Biochemist: Which surface does this nanobody cover? The target is an ACT domain-containing protein from Erythrobacteraceae.

Target sequence: MIELVNFRVTAHSSSGLLCKILGLFAQLGLPAPILQVSLVGVSMRIELSLANFGDARAQIVARKISGFVGVESVTVI

Starting nanobody: QVQLVESGGGLVQSGDSLRLSCTASGRILSRSIVGWYRQAPGKRRELVADIYPGGTTEYADSVKGRFTISRDNTKDTVYLQMNSLKPEDTAVYYCNAFDVRSGESYWGKGTQVTVSS

The predicted pose of the binder on its target:
Amino acid sequence: MIELVNFRVTAHSSSGLLCKILGLFAQLGLPAPILQVSLVGVSMRIELSLANFGDARAQIVARKISGFVGVESVTVI
Amino acid sequence: QVQLVESGGGLVQSGDSLRLSCTASGRILSRSIVGWYRQAPGKRRELVADIYPGGTTEYADSVKGRFTISRDNTKDTVYLQMNSLKPEDTAVYYCNAFDVRSGESYWGKGTQVTVSS
């Protein structure tokens, strides 16, 4: 039974920004997350889920996501 | 079943260097997030350094500039080079591997590092 971690991201709606966020996972060598994207006005809500690779590590990844221009918030669940 | 083995711990004096090694029985480290954690008596276990499969490294602020994590894929081994050791670095050091392919996490038994003043 695999525990999951979820990154909930609110960001300006941009296919380029979505690609940058997914590109971070690729750069780190992490597997493709389960991905859900919803459009809310000019924003997008992104849910990224994958096997929990450690709580301290998840906070570091969340900080990296929040550093992209256009990201409004990142929550680790 | 994968087993991780740490080595290289010991008793040293303040200012000395040590190199820890972590090996795996199943050749999984090249595809894993591999990290060194440490736990001193009465304290929480803390992440000291990570190396990701893509090569990115991360360090705790308390060890930046003194510790270096590296991986040798030909030997399926991850190292922690610890320079300028301080008594505050005294702890049991654990290797952790998160195999990104299987989603499984593995821990070693730990190796004691003791730094005397």

Structural biologist: It covers parts of two helices and the neighbouring loops and strand, including the target's hydrophobic Leu28, Leu30 and Phe53 and positively charged Arg57 and Lys64. All structures and binding outcomes here are computed predictions, not measurements. Numbering is sequential along each chain, without an antibody scheme.

Biochemist: What does Y52I do in the binder's CDR2?

Structural biologist: Predicted binding is greatly reduced. Tyr52 rests against target Leu28 and Leu30, whereas the mutant cannot be placed reliably. Isoleucine probably lacks the ring's reach.

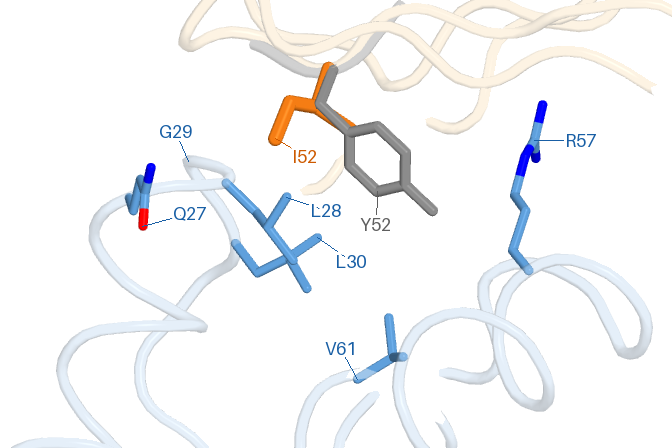
Y52I overlaid on the starting pose near target Leu28 and Leu30, with the old side chain gray, the new orange and target residues blue. Each close-up shows one of several predicted models, with close polar atoms joined by dashes; some don't hold up in repeat predictions, and the text doesn't count them.

Biochemist: And F98G, in CDR3?

Structural biologist: It is predicted to diminish binding. Phe98 covers target Ala51, Asn52 and Phe53; without that ring, the binder sits differently and glycine only grazes target Ile60.

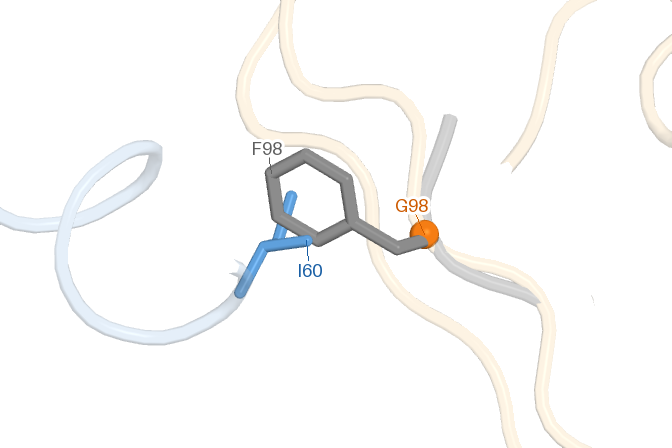
F98G near target Ile60, with the old binder overlaid on the new pose.

Biochemist: What about I33Q in CDR1, with P53Y and F98S?

Structural biologist: Predicted binding falls sharply, leaving no dependable pose. Binder Ile33 normally touches target Leu30, Phe53 and Arg57, and CDR2's Pro53 meets target Gly29. Making two hydrophobic contact residues polar may be the cost.

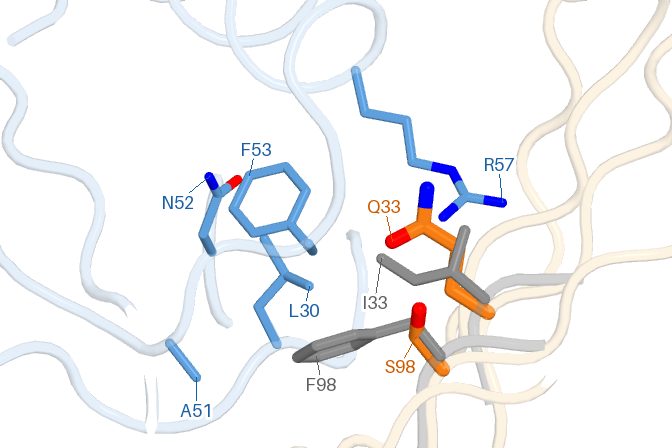
I33Q and F98S overlaid on the starting pose near target Leu30, Phe53 and Arg57.

Biochemist: Y52I together with F98Y and V100I in CDR3?

Structural biologist: Predicted binding is greatly reduced. Val100 originally contacts target Pro31, but the new contacts are uncertain. Y52I is damaging alone, so this says little about its companions.

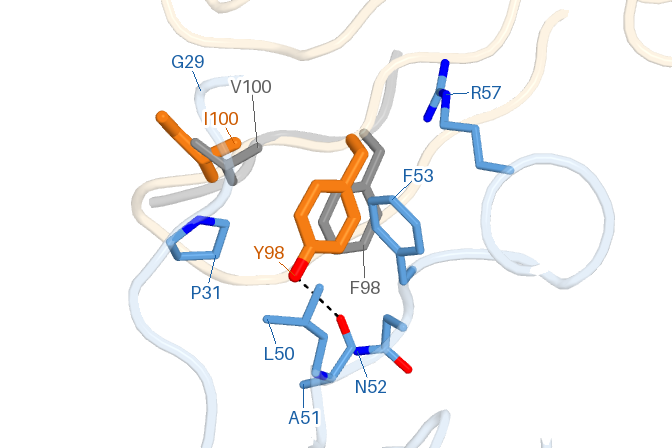
F98Y and V100I beside target Pro31, Ala51 and Phe53.

Biochemist: How do I33L, Y52T and P53D fare?

Structural biologist: They are predicted to diminish binding severely, with no credible placement. All three alter the packing around target Leu28, Gly29 and Leu30, so their effects cannot be separated.

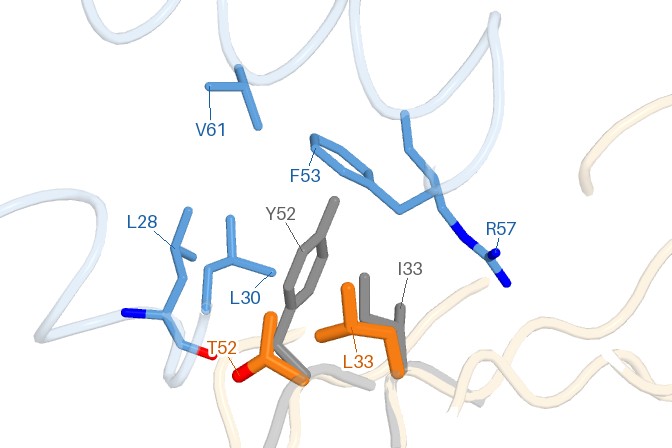
I33L and Y52T overlaid on the starting pose near target Leu28, Leu30 and Phe53.

Biochemist: Y52F, with N96W and S102M in CDR3?

Structural biologist: Predicted binding drops steeply, and the pose is unresolved. Asn96 hydrogen-bonds to target Arg57, while Ser102 only brushes target Ile2. Tryptophan's side chain cannot accept that bond as asparagine does, which may contribute.

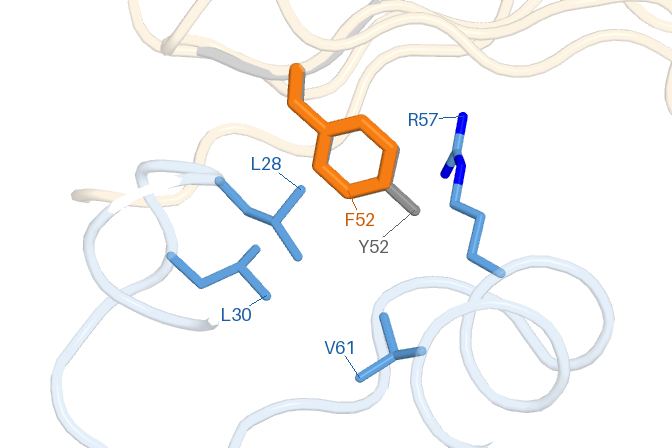
Y52F overlaid on the starting pose near target Leu28 and Leu30.

Biochemist: N96R and G103E, both in CDR3?

Structural biologist: Predicted binding is much reduced, without a trustworthy pose. Arginine may repel target Arg57, Asn96's former partner. Glutamate also adds charge where Gly103 skims target Ile2 and Ala51.

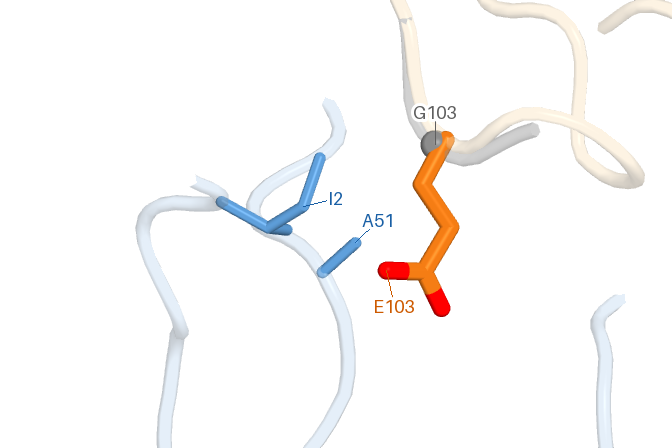
G103E overlaid on the starting pose near target Ile2 and Ala51.

Biochemist: What of G54N and T56L in CDR2, plus F98W?

Structural biologist: Predicted binding is reduced. Asn54 bonds to target Gln27's backbone, replacing glycine's backbone bond with target Leu28, and Leu56 loses most of threonine's packing on that leucine. Trp98 gains bonds to the backbone of target Ala51 and Asn52, but packing elsewhere on target Gly29 and Leu30 is lost, perhaps outweighing them.

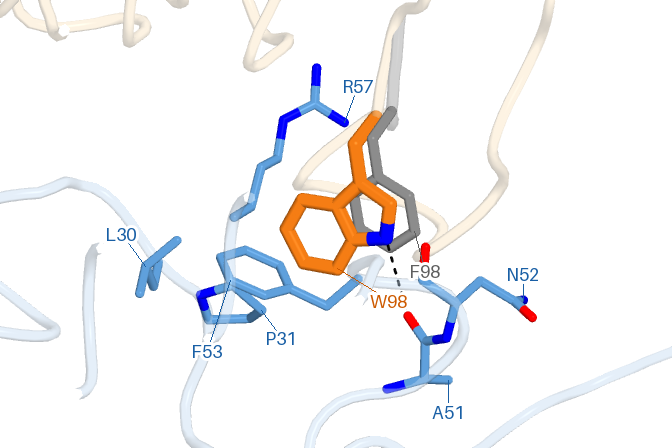
F98W among target Pro31, Ala51, Asn52 and Phe53.

Biochemist: D50E in CDR2, with F98K?

Structural biologist: The pair is predicted to diminish binding greatly. Glu50 keeps aspartate's salt bridge to target Arg57 but not its packing, and of the old ring's partners Lys98 retains only target Phe53. Binder Val100 reaches target Leu30, but Ile33 and Tyr52 leave it, and framework Leu47 leaves target Ala56.

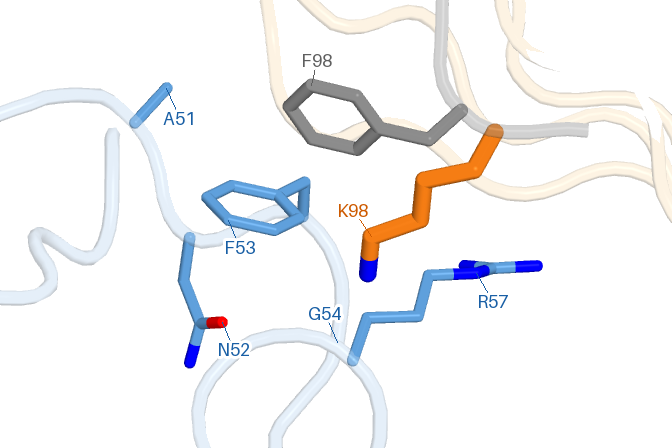
F98K beside target Ala51, Asn52 and Phe53.

Biochemist: I33F with Y52R?

Structural biologist: Predicted binding is heavily reduced, and no reliable arrangement emerges. Both original residues touch target Leu30, where extra bulk and charge may fit poorly.

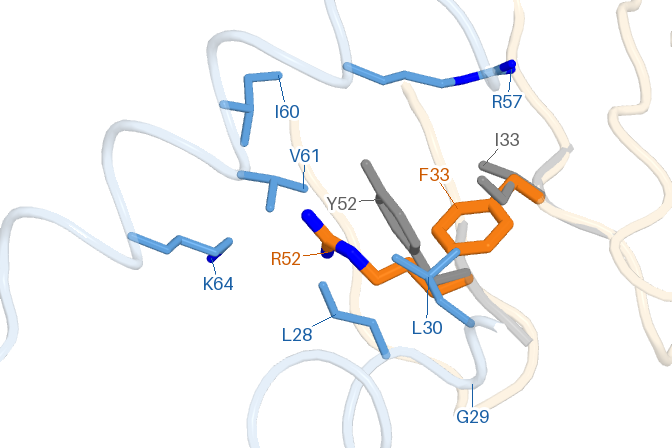
I33F and Y52R overlaid on the starting pose near target Leu30 and Arg57.

Biochemist: Y52W alone?

Structural biologist: Predicted binding is improved, making this mutant the incumbent. Trp52 keeps target Leu28 and Leu30 and adds Phe53, Arg57, Ile60 and Val61, although binder Ile33 loses Leu30. The larger ring appears to bridge the two helices.

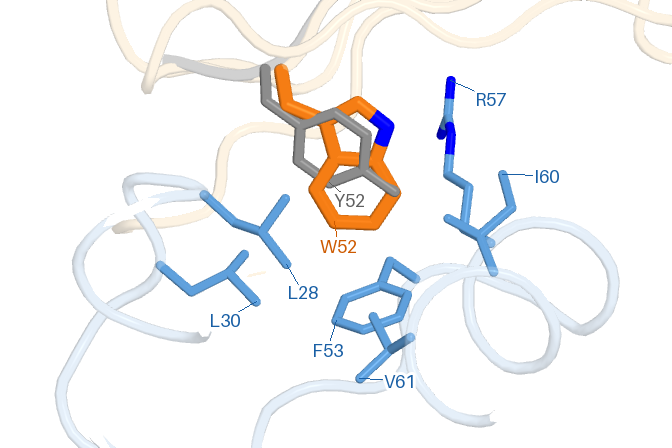
Y52W among target Leu28, Leu30, Phe53, Arg57, Ile60 and Val61.

Biochemist: On that background, P53I and G54D?

Structural biologist: They are predicted to diminish binding sharply. Proline's packing on target Gly29 and glycine's backbone bond to target Leu28 give way to glancing contacts, and binder Thr56 also leaves Leu28. New backbone bonds from binder Ile33 and Asn96 to target Arg57 apparently cannot compensate.

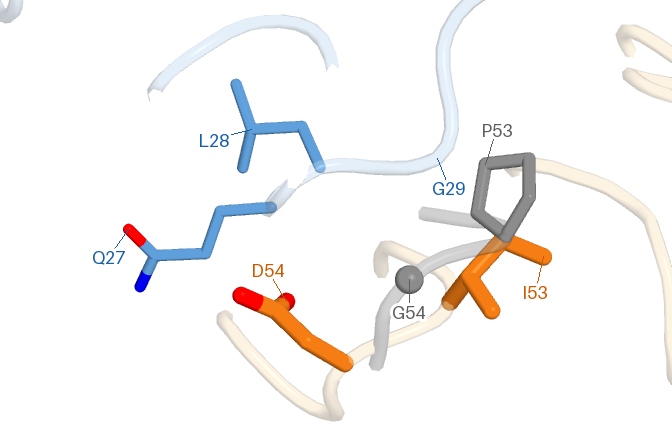
P53I and G54D beside target Gln27, Leu28 and Gly29.

Biochemist: V34L in CDR1, with N96I?

Structural biologist: Predicted binding is greatly reduced. Either residue at 34 hardly reaches target Arg57, while Ile96 loses asparagine's hydrogen bond to it. That loss seems the likelier cause, though it isn't isolated.

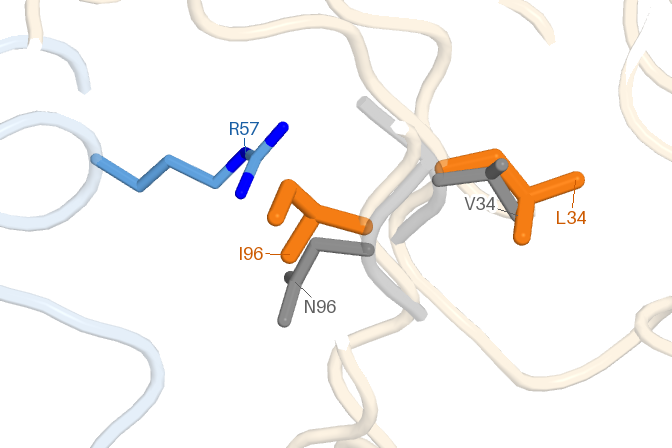
V34L and N96I near target Arg57.

Biochemist: What about I33V, F98Y and G103Q?

Structural biologist: Together they are predicted to boost binding, and all three join the incumbent. Val33 keeps target Arg57 but releases Phe53. Tyr98 still lies against target Asn52 and Phe53, and now hydrogen-bonds to Ala51's backbone. Gln103 bonds there too, packs against target Pro31 and bonds through its own backbone to target Asn52, where glycine offered little. Binder Asn96 adds a backbone bond to target Arg57. This polar network plausibly explains the gain, but no single substitution can claim it.

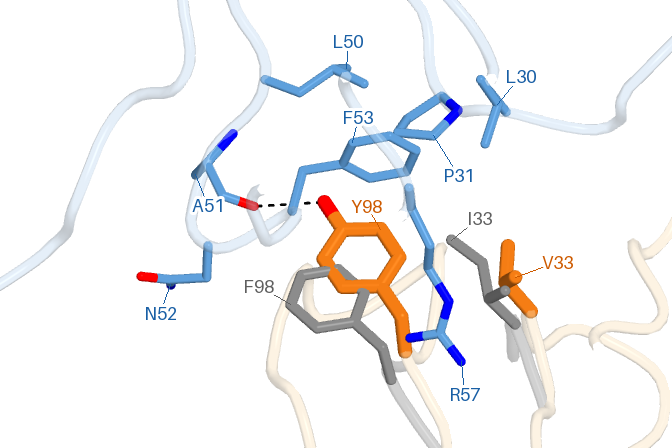
F98Y and I33V near target Ala51, Asn52, Phe53 and Arg57.

Biochemist: G54R and T57I, in CDR2?

Structural biologist: Predicted binding is improved, and both are carried forward. Arg54 trades glycine's bond to target Leu28 for one to Gln27's backbone, and lies along target Gln27, Leu28 and Gly29. Binder position 57 makes no lasting contact either way, so contacts cannot explain any part it plays.

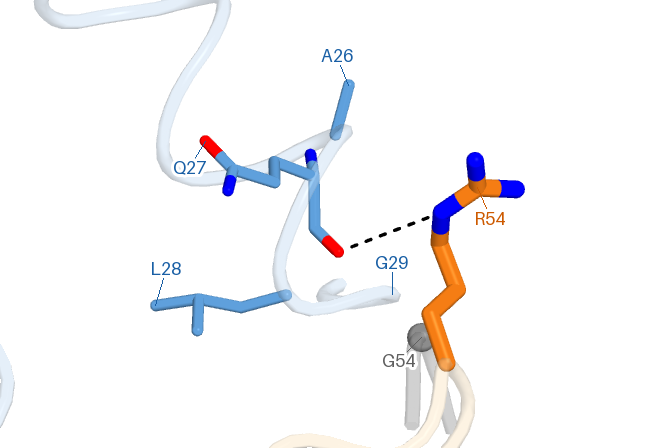
G54R beside target Gln27, Leu28 and Gly29.

Biochemist: W52Y with Y98I?

Structural biologist: Predicted binding falls steeply. Tyr52 loses tryptophan's contacts with target Arg57, Ile60 and Val61. Ile98 touches target Phe53 and Arg57, but neither it nor binder Gln103 bonds to target Ala51.

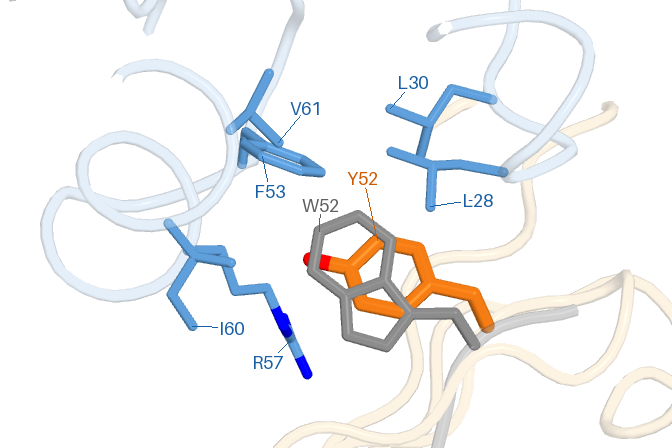
W52Y among target Leu28, Leu30, Ile60 and Val61.

Biochemist: And Y98I by itself?

Structural biologist: That alone is predicted to diminish binding greatly. Isoleucine keeps target Phe53 but loses Ala51 and Asn52. Binder Trp52, Asn96 and Gln103 also shed contacts, suggesting that tyrosine helps seat its neighbours.

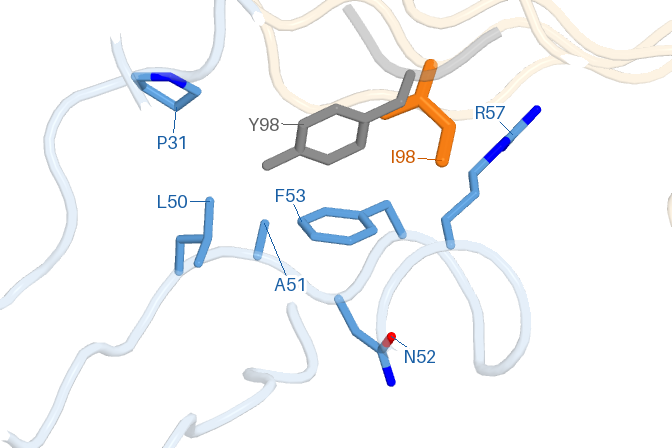
Y98I beside target Ala51, Asn52 and Phe53.

Biochemist: W52F, P53N and R54H?

Structural biologist: Predicted binding is reduced. Asn53 adds a bond to target Gly29's backbone, and His54 bonds to the backbone of target Ala26 and Gln27 while leaving Leu28. Phe52 misses target Phe53, and binder Asn96 and Gln103 each lose a hydrogen bond. Gains at the edge may not repay losses at the centre.

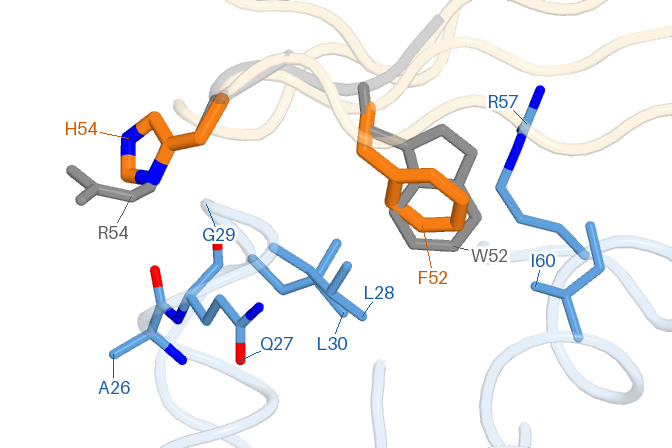
W52F and R54H near target Ala26, Gln27, Leu28 and Leu30.

Biochemist: What does W52I do?

Structural biologist: Predicted binding is severely reduced, with no convincing pose. A short, branched side chain probably cannot span from target Leu28 to Val61 as tryptophan does.

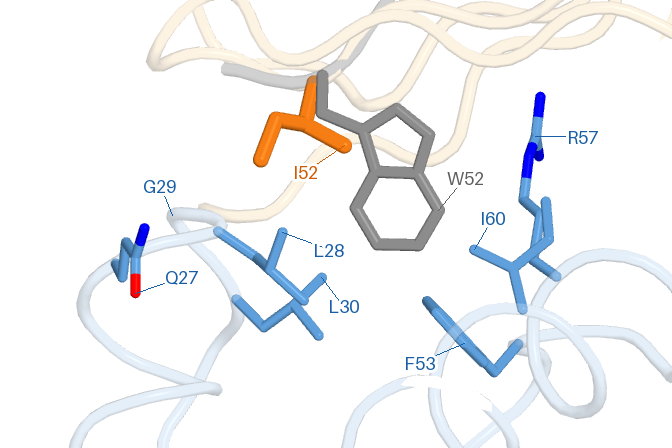
W52I overlaid on the incumbent's pose near target Leu28, Leu30, Phe53 and Ile60.

Biochemist: Which design is best overall?

Structural biologist: The one carrying I33V, Y52W, G54R, T57I, F98Y and G103Q. Its predicted binding is greatly improved over the start, and its interface is modelled with confidence.

Final sequence: QVQLVESGGGLVQSGDSLRLSCTASGRILSRSVVGWYRQAPGKRRELVADIWPRGTIEYADSVKGRFTISRDNTKDTVYLQMNSLKPEDTAVYYCNAYDVRSQESYWGKGTQVTVSS

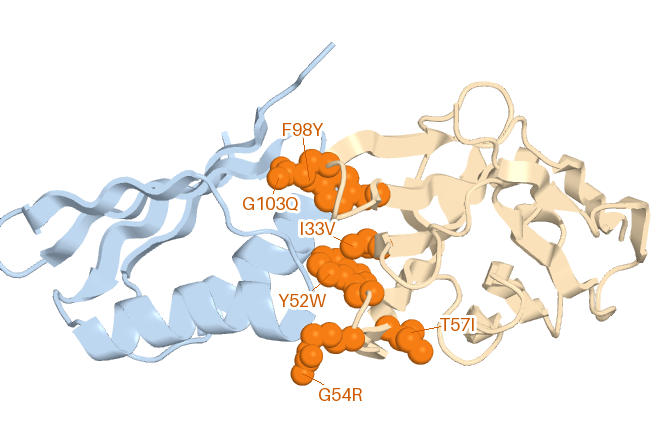
The whole final complex, with the target pale blue, the binder pale orange and substituted side chains as orange spheres.

Biochemist: So what does this target want from a binder?

Structural biologist: The predictions favor two aromatic anchors: tryptophan at binder position 52, across the hydrophobic patch between the helices, and tyrosine at 98, against target Asn52 and Phe53. They favor keeping binder Asp50 and Asn96 around target Arg57. Binder Arg54 and Gln103, long side chains that bond to exposed target backbone, are favored too, though only as parts of combinations. Binder Glu58 pairs with target Lys64, but its importance is untested.

The clearest thing to avoid is losing the ring at 52 or 98. Combinations that replace binder Pro53 or Asn96 are also predicted to bind less well, and extra hydrogen bonds seem to help little when central packing is lost.